# Fitting a nanobody to a DUF4189 protein from Thiothrix

The surface this nanobody covers is mostly loop. A largely hydrophobic stretch of leucine, isoleucine, tyrosine, proline and valine runs through it, with a second tyrosine and an aspartate close by. It belongs to the target, a DUF4189 domain-containing protein from Thiothrix.

Target sequence: MLRLRTIAWLMSLSWLAMLPVSLAAKPAPAPANLIKVYKYQGSLQCQGGGEPLAKMRRQLIKRGVKVLAGQCGVDGLIYPAVCGAPDGHINIFTIQRQSLVKAQSQGFDLLRNLPDAQVTYCKPAP

Starting nanobody sequence: QVQLVESGGGMVQPGGSLRLSCAASGFDFSSLTLSWVRRAPGKGPEWVSTISPSGDTTNYADSVKGRFTISRDNAKNTLYLQMNSLKPEDTALYYCAAYDPGRRSLHWGQGTQVTVSS

Predicted starting complex, target first:
Amino acid sequence: MLRLRTIAWLMSLSWLAMLPVSLAAKPAPAPANLIKVYKYQGSLQCQGGGEPLAKMRRQLIKRGVKVLAGQCGVDGLIYPAVCGAPDGHINIFTIQRQSLVKAQSQGFDLLRNLPDAQVTYCKPAP
Amino acid sequence: QVQLVESGGGMVQPGGSLRLSCAASGFDFSSLTLSWVRRAPGKGPEWVSTISPSGDTTNYADSVKGRFTISRDNAKNTLYLQMNSLKPEDTALYYCAAYDPGRRSLHWGQGTQVTVSS
């Protein structure tokens, strides 16, 4: 069922232009035959670490997953300042829908399960 | 003026369940990012879980995934932690922590004790 509020929201886009938006963008929806998946980099406050985008992309390719795009991001949480807590950094990959189960076997999940996620610049490797 | 008060701790047997609450006052609650942090005897603080202001995004420490559930009720200004399948290693003082974007500051409660023992 099409939501009339969604259509009305699109029809009143002129009100959305009242404030300039230069914030980190929400991830764009993938085309119908593609999906976005994510995995935490695994970096920790005070400790760093984690797997950077390029290394994790090669992990997926090694498992036979065609990777069409890769992006860095955050899960949208603000963690308490506790050493060993996550820093919220994720790697995001655009893959074919049929590859979802294989990506999940490698610890990836659907990006839509992180509704507050944002695309960011990739942090430098340690 | 601002306050976070944890409750619901106690003594339970292994495999048992508890539900912790954290009541917030003096905040714009729906703007807060909220976390549970625990401190076991003789150890430093350990992050447990975090929930976004809307409640739509959650994250858990690996040691509690699948057993603990963080949730919030913005109408009641209350954060919850449902703890199931409790283990002796879950014994700790549990704190709620709130990041207030308006004050740009982190606030802590006093903690509630959870003891899991036979």
């Amino acid at each position: 069922m099409l939501r009339l509020r969604t259509i009305a929201w699109l029809m009143s886009l002129s009100w959305l232009a009242m404030l300039p938006v230069s914030l980190a963008a929400k991830p764009a929806p993938a085309p119908a035959n593609l999906i976005k998946v994510y995995k935490y980099q695994g970096s920790l406050q005070c400790q760093g670490g984690g797997e950077p985008l390029a290394k994790m992309r090669r992990q997926l390719i090694k498992r036979g997953v065609k990777v069409l795009a890769g992006q860095c991001g955050v899960d949208g949480l603000i963690y308490p300042a506790v050493c060993g807590a996550p820093d919220g950094h994720i790697n995001i990959f655009t893959i074919q829908r049929q590859s979802l189960v294989k990506a999940q076997s490698q610890g990836f999940d659907l990006l839509r399960n992180l509704p507050d996620a944002q695309v960011t610049y990739c942090k430098p490797a340690p | 003026q601002v306050q976070l008060v944890e409750s619901g701790g106690g003594m339970v047997q292994p495999g048992g369940s508890l539900r912790l609450s954290c009541a917030a006052s003096g905040f714009d609650f729906s703007s807060l990012t909220l976390s549970w942090v625990r401190r076991a005897p003789g150890k430093g603080p350990e992050w447990v879980s975090t929930i976004s202001p809307s409640g739509d995004t959650t994250n858990y420490a690996d040691s509690v995934k699948g057993r603990f559930t963080i949730s919030r009720d913005n109408a009641k200004n209350t954060l919850y932690l449902q703890m199931n399948s409790l283990k002796p290693e879950d014994t700790a003082l549990y704190y709620c922590a709130a990041y207030d974007p308006g004050r740009r500051s982190l606030h802590w409660g006093q903690g509630t004790q959870v003891t899991v023992s036979s």

All structures and effects described here come from computational prediction of the interface, and none is measured. Numbering runs sequentially along each chain and follows no antibody scheme. Each trial mutates the parent sequence, meaning the best binder so far, in one or more of its three binding loops, CDR1 to CDR3.

## Trial 1

In CDR2, Thr50 rests against the target's Leu77 and Tyr79, while Asn59 touches and hydrogen-bonds to the target's Tyr40 and Tyr79. What do Thr50→Arg and Asn59→Asp do to affinity?

They lower predicted affinity sharply, and the parent sequence stays. The variant cannot be placed reliably on the target. Burying new charges against leucine and tyrosine side chains is probably costly, though either mutation could be responsible.

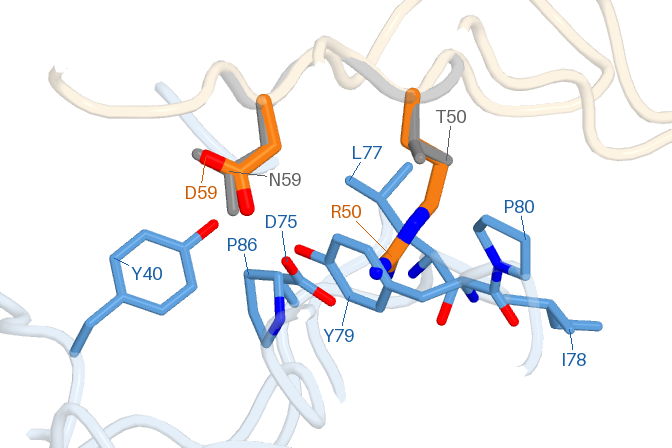
Asn59→Asp and Thr50→Arg are laid onto the parent's pose, with old side chains gray, new ones orange, and target residues, including Tyr40, Leu77 and Tyr79, blue. Only one of the repeated predictions is pictured each time, with dashes for its possible hydrogen bonds; the text counts only contacts that most of the models share.

## Trial 2

The binder's Ile51 grazes target Leu77, its Ser54 grazes target Asp116, and its Asn59 bonds to both target tyrosines. Is binding up, down or flat with Ile51→Leu, Ser54→Arg and Asn59→Ala?

About flat, by prediction, so the parent sequence is kept. Leu51 and Ala59 make no lasting contact, and Arg54 only brushes target Pro115. The binder's Ser52 and Thr57 also lose their hydrogen bonds to target Asp116. The contacts do not explain why these losses cost so little, but Asn59 appears dispensable in this setting.

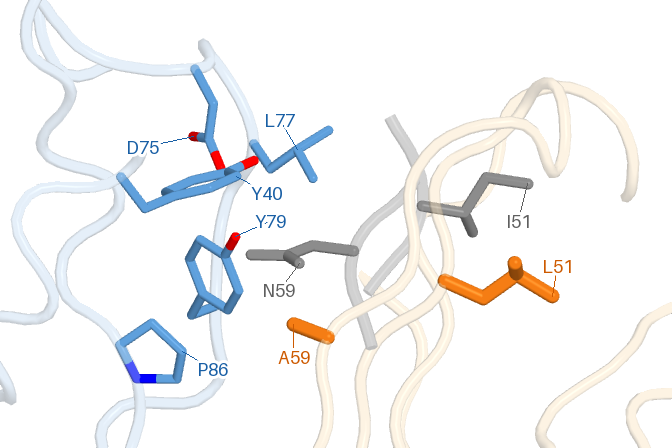
Asn59→Ala and Ile51→Leu appear with target Tyr40, Leu77 and Tyr79.

## Trial 3

The binder's Thr50 lies against target Leu77 and Tyr79. Its Thr57 touches target Leu77 and Asp116, hydrogen-bonding to the aspartate's side chain and backbone. With Thr50→Leu and Thr57→Phe, does the binder hold on as well as before?

Yes, and it is predicted to hold better, so this becomes the parent sequence. Leu50 keeps the same partners, and Phe57 meets target Tyr40, Leu77 and Leu114. The bonds to target Asp116 go, including that from binder Ser52, and the binder's Thr33 and Asn59 lose some packing. Added hydrophobic burial may outweigh these losses.

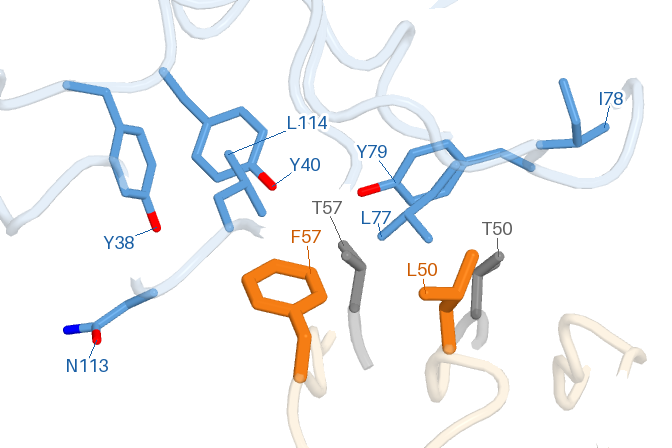
Thr57→Phe and Thr50→Leu appear with target Tyr40, Leu77, Tyr79 and Leu114.

## Trial 4

Ser35 in CDR1 contacts target Pro80. In CDR2, Leu50 contacts target Leu77 and Tyr79, and Asn59 hydrogen-bonds to that tyrosine. Do Ser35→Phe, Leu50→Val and Asn59→Val leave affinity intact?

No, predicted affinity drops steeply, and the mutations are discarded. No dependable bound arrangement emerges. A phenyl ring may not fit where serine meets the proline, but the two valines could also contribute.

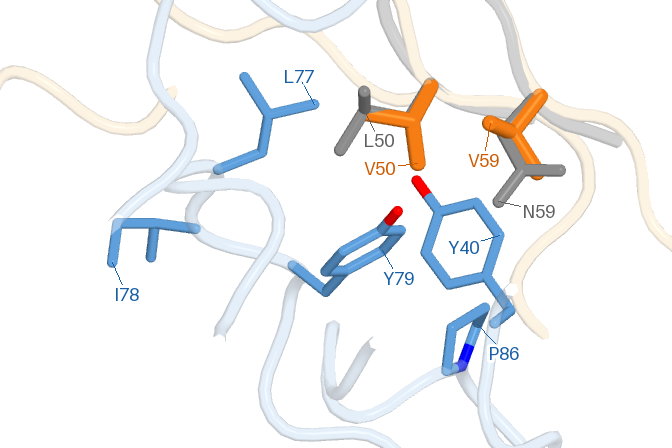
Leu50→Val and Asn59→Val are overlaid on the parent's pose near target Tyr40, Leu77 and Tyr79.

## Trial 5

The binder's Leu50 and Phe57 share target Leu77, with the first also touching target Tyr79 and the second target Tyr40 and Leu114. Do Leu50→Tyr and Phe57→Val make the association less stable?

Yes, the modelled association is far less stable, and the parent sequence stands. The binder's position becomes uncertain. Tyrosine may crowd the target loop, while valine would offer less surface than the ring it replaces.

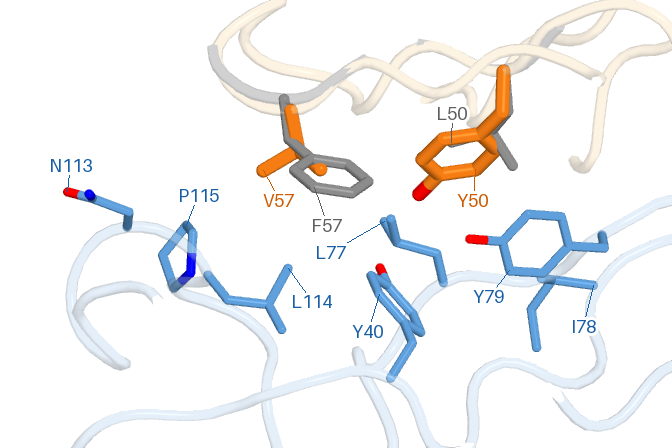
Leu50→Tyr and Phe57→Val are overlaid on the parent's pose near target Tyr40, Leu77, Tyr79 and Leu114.

## Trial 6

Leu106 in CDR3 leans on target Pro80, and Leu50 in CDR2 on target Leu77 and Tyr79. What would you expect from Leu50→Tyr with Leu106→Met?

Expect much weaker binding, with no trustworthy model of the complex. Neither mutation is kept. Tyr50 has now fared badly with two different companions, which suggests that it is too bulky here, although it is not tested alone.

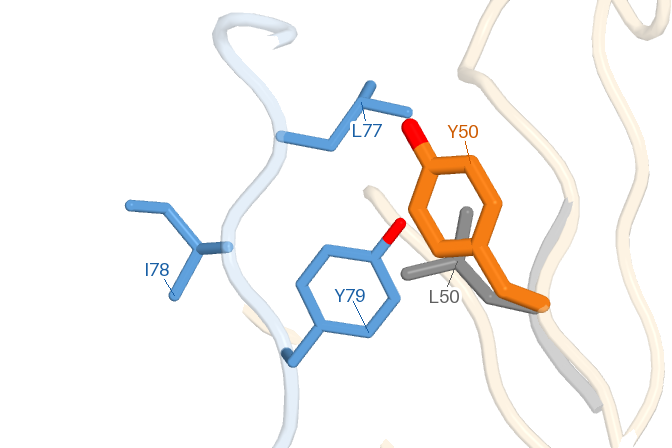
Leu50→Tyr is overlaid on the parent's pose beside target Leu77, Ile78 and Tyr79.

## Trial 7

The binder's Thr33 lightly touches target Ile78, and its Asn59 hydrogen-bonds to target Tyr79. What happens to affinity with Thr33→Leu and Asn59→Ile?

Computed affinity falls a long way, so the parent sequence is unchanged. The binder finds no well-defined position. Isoleucine cannot make the side-chain hydrogen bond, but neither can the tolerated alanine of trial 2, so added bulk at one or both sites seems a likelier cause.

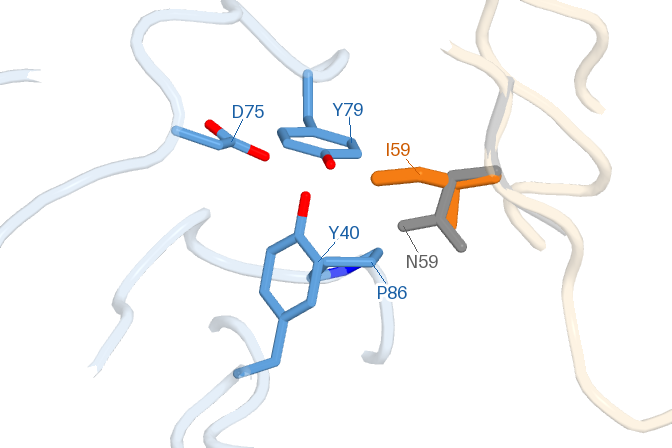
Asn59→Ile is overlaid on the parent's pose among target Tyr40, Asp75, Tyr79 and Pro86.

## Trial 8

Again the binder's Thr33 skims target Ile78 and its Asn59 bonds to target Tyr79. Up, down or flat: where do Thr33→Val and Asn59→Ile take binding?

Far down, in the prediction, and the pair is dropped. There is no reliable complex to inspect. Valine is close to threonine in size, so suspicion shifts toward Ile59, though the binder may also miss the hydroxyl of Thr33.

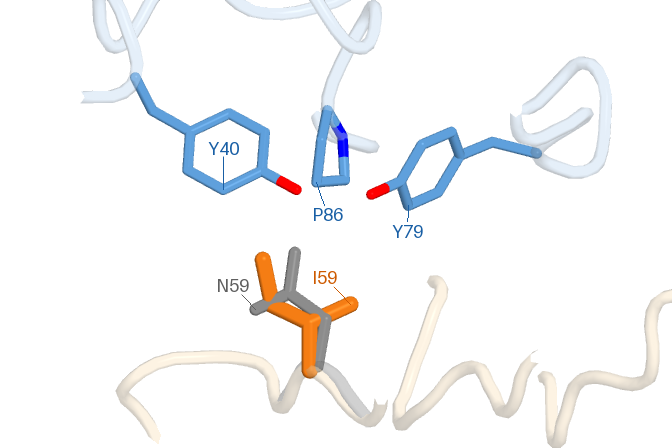
Asn59→Ile is overlaid on the parent's pose beside target Tyr40, Tyr79 and Pro86.

## Trial 9

The binder's Asp56 has no regular partner, its Phe57 touches target Tyr40, Leu77 and Leu114, and its Leu106 touches target Pro80. Does the binder hold on as well with Asp56→Gly, Phe57→Thr and Leu106→Tyr?

Yes, its predicted hold is better, and all three enter the parent sequence. Tyr106 spreads across target Ile78, Tyr79 and Pro80 and hydrogen-bonds to the isoleucine's backbone. Thr57 retains only target Leu77, and Gly56 makes no consistent contact. The broader reach of Tyr106 is a plausible cause, though glycine could also help CDR2 turn.

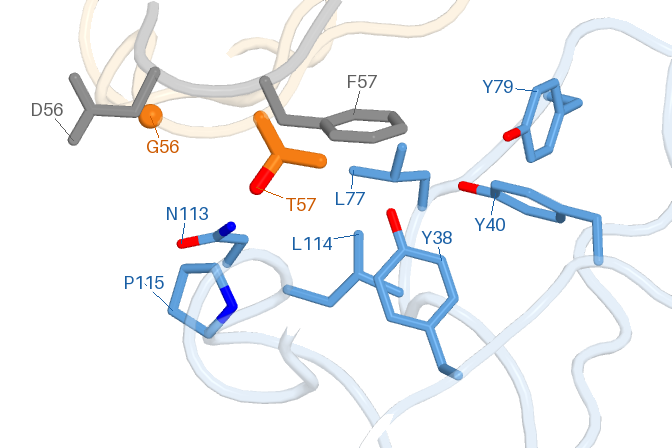
Phe57→Thr and Asp56→Gly appear with target Tyr40, Leu77 and Leu114.

## Trial 10

The binder's Ser52 just reaches target Leu77, while its Tyr106 covers target Ile78 through Pro80 and bonds to the backbone there. Does affinity survive Ser52→Thr and Tyr106→Ile intact?

No, predicted affinity drops greatly, and the parent sequence remains. The variant has no convincing placement. Isoleucine probably cannot replace the ring's broad face, and the extra methyl of Thr52 may add crowding.

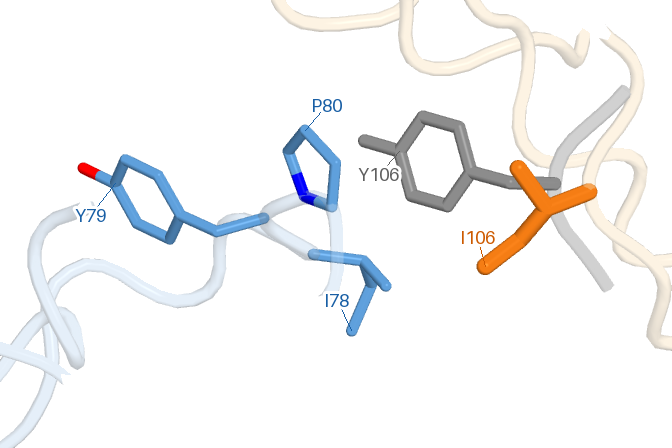
Tyr106→Ile is overlaid on the parent's pose beside target Ile78, Tyr79 and Pro80.

## Trial 11

The binder's Thr33 brushes target Ile78, its Ser35 meets target Pro80, and its Asn59 bonds to target Tyr79. Do Thr33→Tyr, Ser35→Tyr and Asn59→Phe destabilize the association?

Yes, it is predicted to be much less stable, and none is carried forward. How the variant would sit is unclear. Three aromatic rings in place of small polar side chains probably overfill the interface.

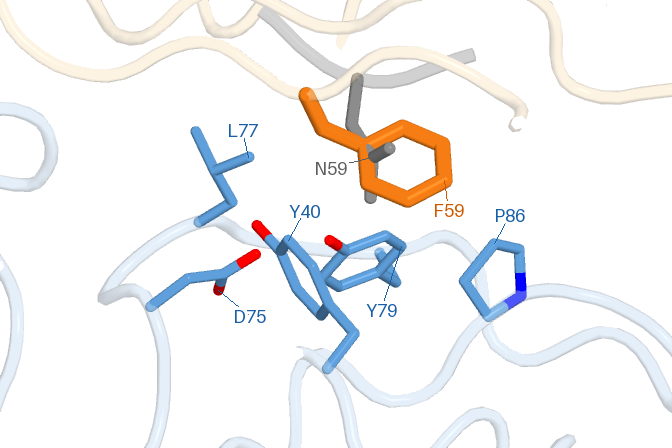
Asn59→Phe appears with target Tyr40, Leu77, Tyr79 and Pro86.

## Trial 12

The binder's Thr57 rests on target Leu77, which its Ser52 only grazes. What would you expect from Ser52→Lys and Thr57→Phe?

Expect far weaker binding, which leaves the parent sequence in place. Lys52 touches target Leu77 and forms a salt bridge with target Asp116, Phe57 meets target Tyr40, Leu77 and Leu114, and binder Trp108 gains target Val82. However, binder Leu50 loses target Leu77.

These contacts do not explain so large a fall. Since Phe57 is part of the gain in trial 3, lysine is the likelier problem, perhaps because stripping water from its charge costs more than the salt bridge repays.

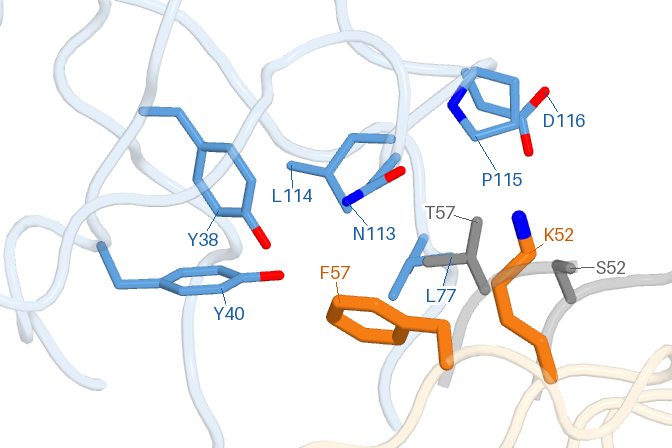
Thr57→Phe and Ser52→Lys appear with target Tyr40, Leu77, Leu114 and Asp116.

## Trial 13

The binder's Leu50 contacts target Leu77 and Tyr79, its Thr57 shares that leucine, and its Tyr99 in CDR3 lies against target Ile78. What do Leu50→Met, Thr57→Ala and Tyr99→Arg do to affinity?

They cut predicted affinity severely and are set aside. The bound geometry is unresolved. Arginine would put a charge beside a nonpolar isoleucine, and alanine would cover less of the target's leucine, but the three effects cannot be separated.

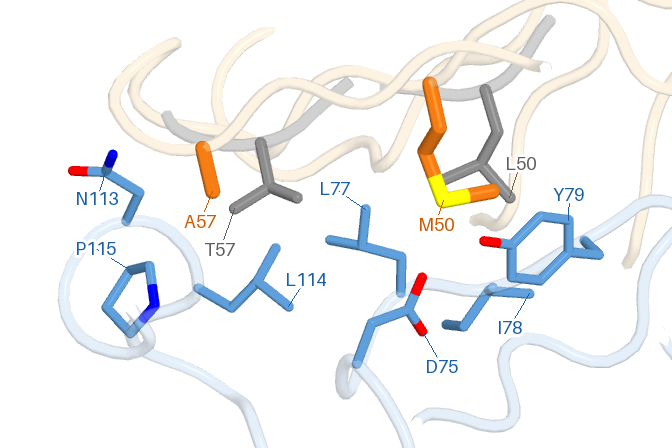
Leu50→Met and Thr57→Ala are overlaid on the parent's pose near target Leu77, Tyr79 and Leu114.

## Trial 14

The binder's Leu50 sits against target Leu77 and Tyr79. Its Tyr106 spans target Ile78 through Pro80, with a hydrogen bond to the backbone. Is binding up, down or flat after Leu50→Thr and Tyr106→Phe?

Up, as modelled, and this becomes the parent sequence. Both positions keep their packing partners, and the backbone bond is lost, suggesting that the ring matters more than its hydroxyl. Elsewhere, binder Thr33 and Val37 gain contact with target Ile78 and Val82 respectively, and binder Ser52 bonds to target Asp116 again. The slightly smaller side chains may let the surfaces settle closer.

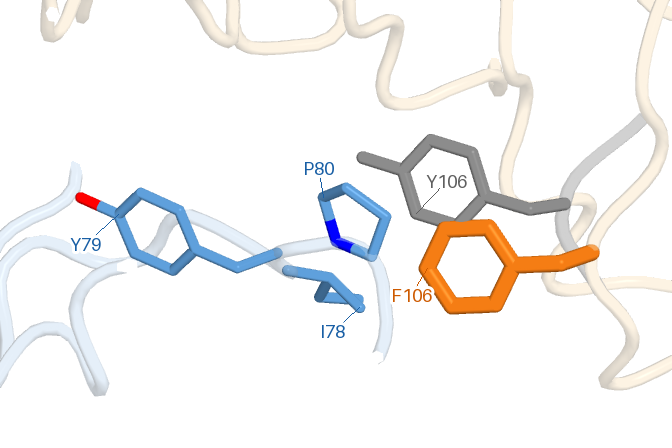
Tyr106→Phe appears with target Ile78, Tyr79 and Pro80.

## Trial 15

The binder's Thr33 presses on target Ile78, and its Asn59 touches target Tyr40 and Tyr79, hydrogen-bonding to the latter. With Thr33→Ser and Asn59→Ile, does the binder still hold on as well?

No, it is predicted to hold less well, and the parent sequence is retained. Ser33 still reaches target Ile78, and Ile59 touches target Tyr40, Leu77 and Tyr79 without the hydrogen bond. Binder Thr57 loses its packing against target Asp116. The branched isoleucine may shift CDR2, though Ser33 could share the blame.

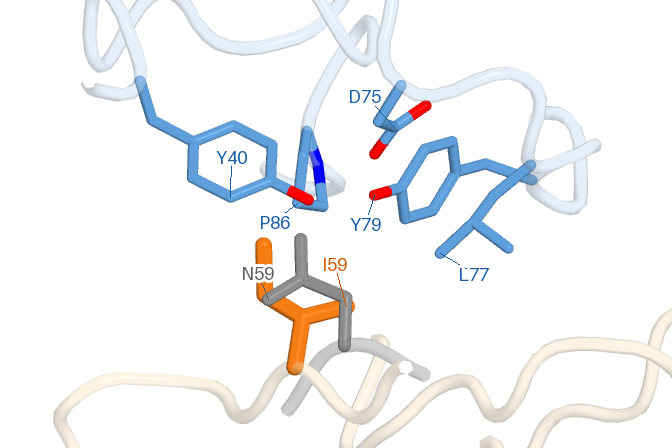
Asn59→Ile appears with target Tyr40, Leu77 and Tyr79.

## What does this target want from a binder?

The best design comes from trial 14 and is predicted to bind far better than the start, with a confidently modelled interface. Binder positions 50 and 57 are back to threonine, so the only net mutations are Asp56→Gly and Leu106→Phe.

Final sequence: QVQLVESGGGMVQPGGSLRLSCAASGFDFSSLTLSWVRRAPGKGPEWVSTISPSGGTTNYADSVKGRFTISRDNAKNTLYLQMNSLKPEDTALYYCAAYDPGRRSFHWGQGTQVTVSS

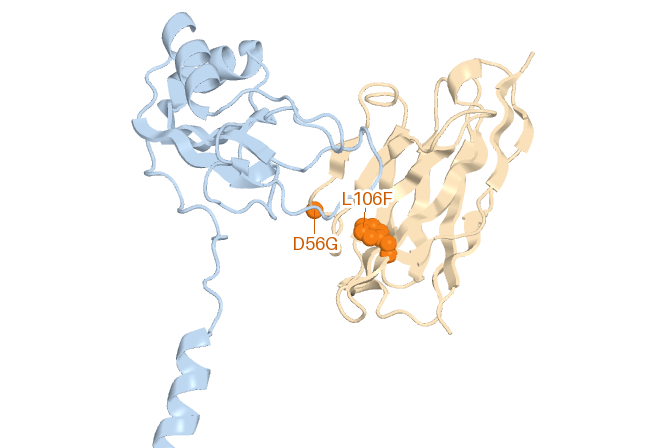
The whole final complex shows the target in pale blue and the binder in pale orange, with Asp56→Gly and Leu106→Phe marked by orange spheres.

The predictions favor a binder that encloses the target's loop from Leu77 to Pro86 in nonpolar surface. An aromatic ring at binder position 106 covers target Ile78, Tyr79 and Pro80, while binder Tyr99 flanks the isoleucine. The framework contributes too: its Trp47 spans target Tyr79, Pro80, Ala85 and Pro86, and its Val37, Pro45 and Trp108 together cover target Pro80 and Val82.

Around this core, they favor compact polar side chains on the binder: Thr33, Ser35 and Thr50 against the loop, Ser52 and Thr57 bonding to target Asp116, and Asn59 bonding to target Tyr79. There is some latitude, since the binder's Leu50, Phe57 and Ala59 each appear in a variant that matches or beats its parent. Its Gly56 accompanies a gain, but has no isolated effect to point to.

The predictions disfavor variants with large rings at binder positions 33, 35, 50 or 59, new charges at 50, 52, 59 or 99, or valine or isoleucine at 59. Each of these comes with other mutations, so they are cautions drawn from combinations. Even a new salt bridge is no guarantee of better predicted binding.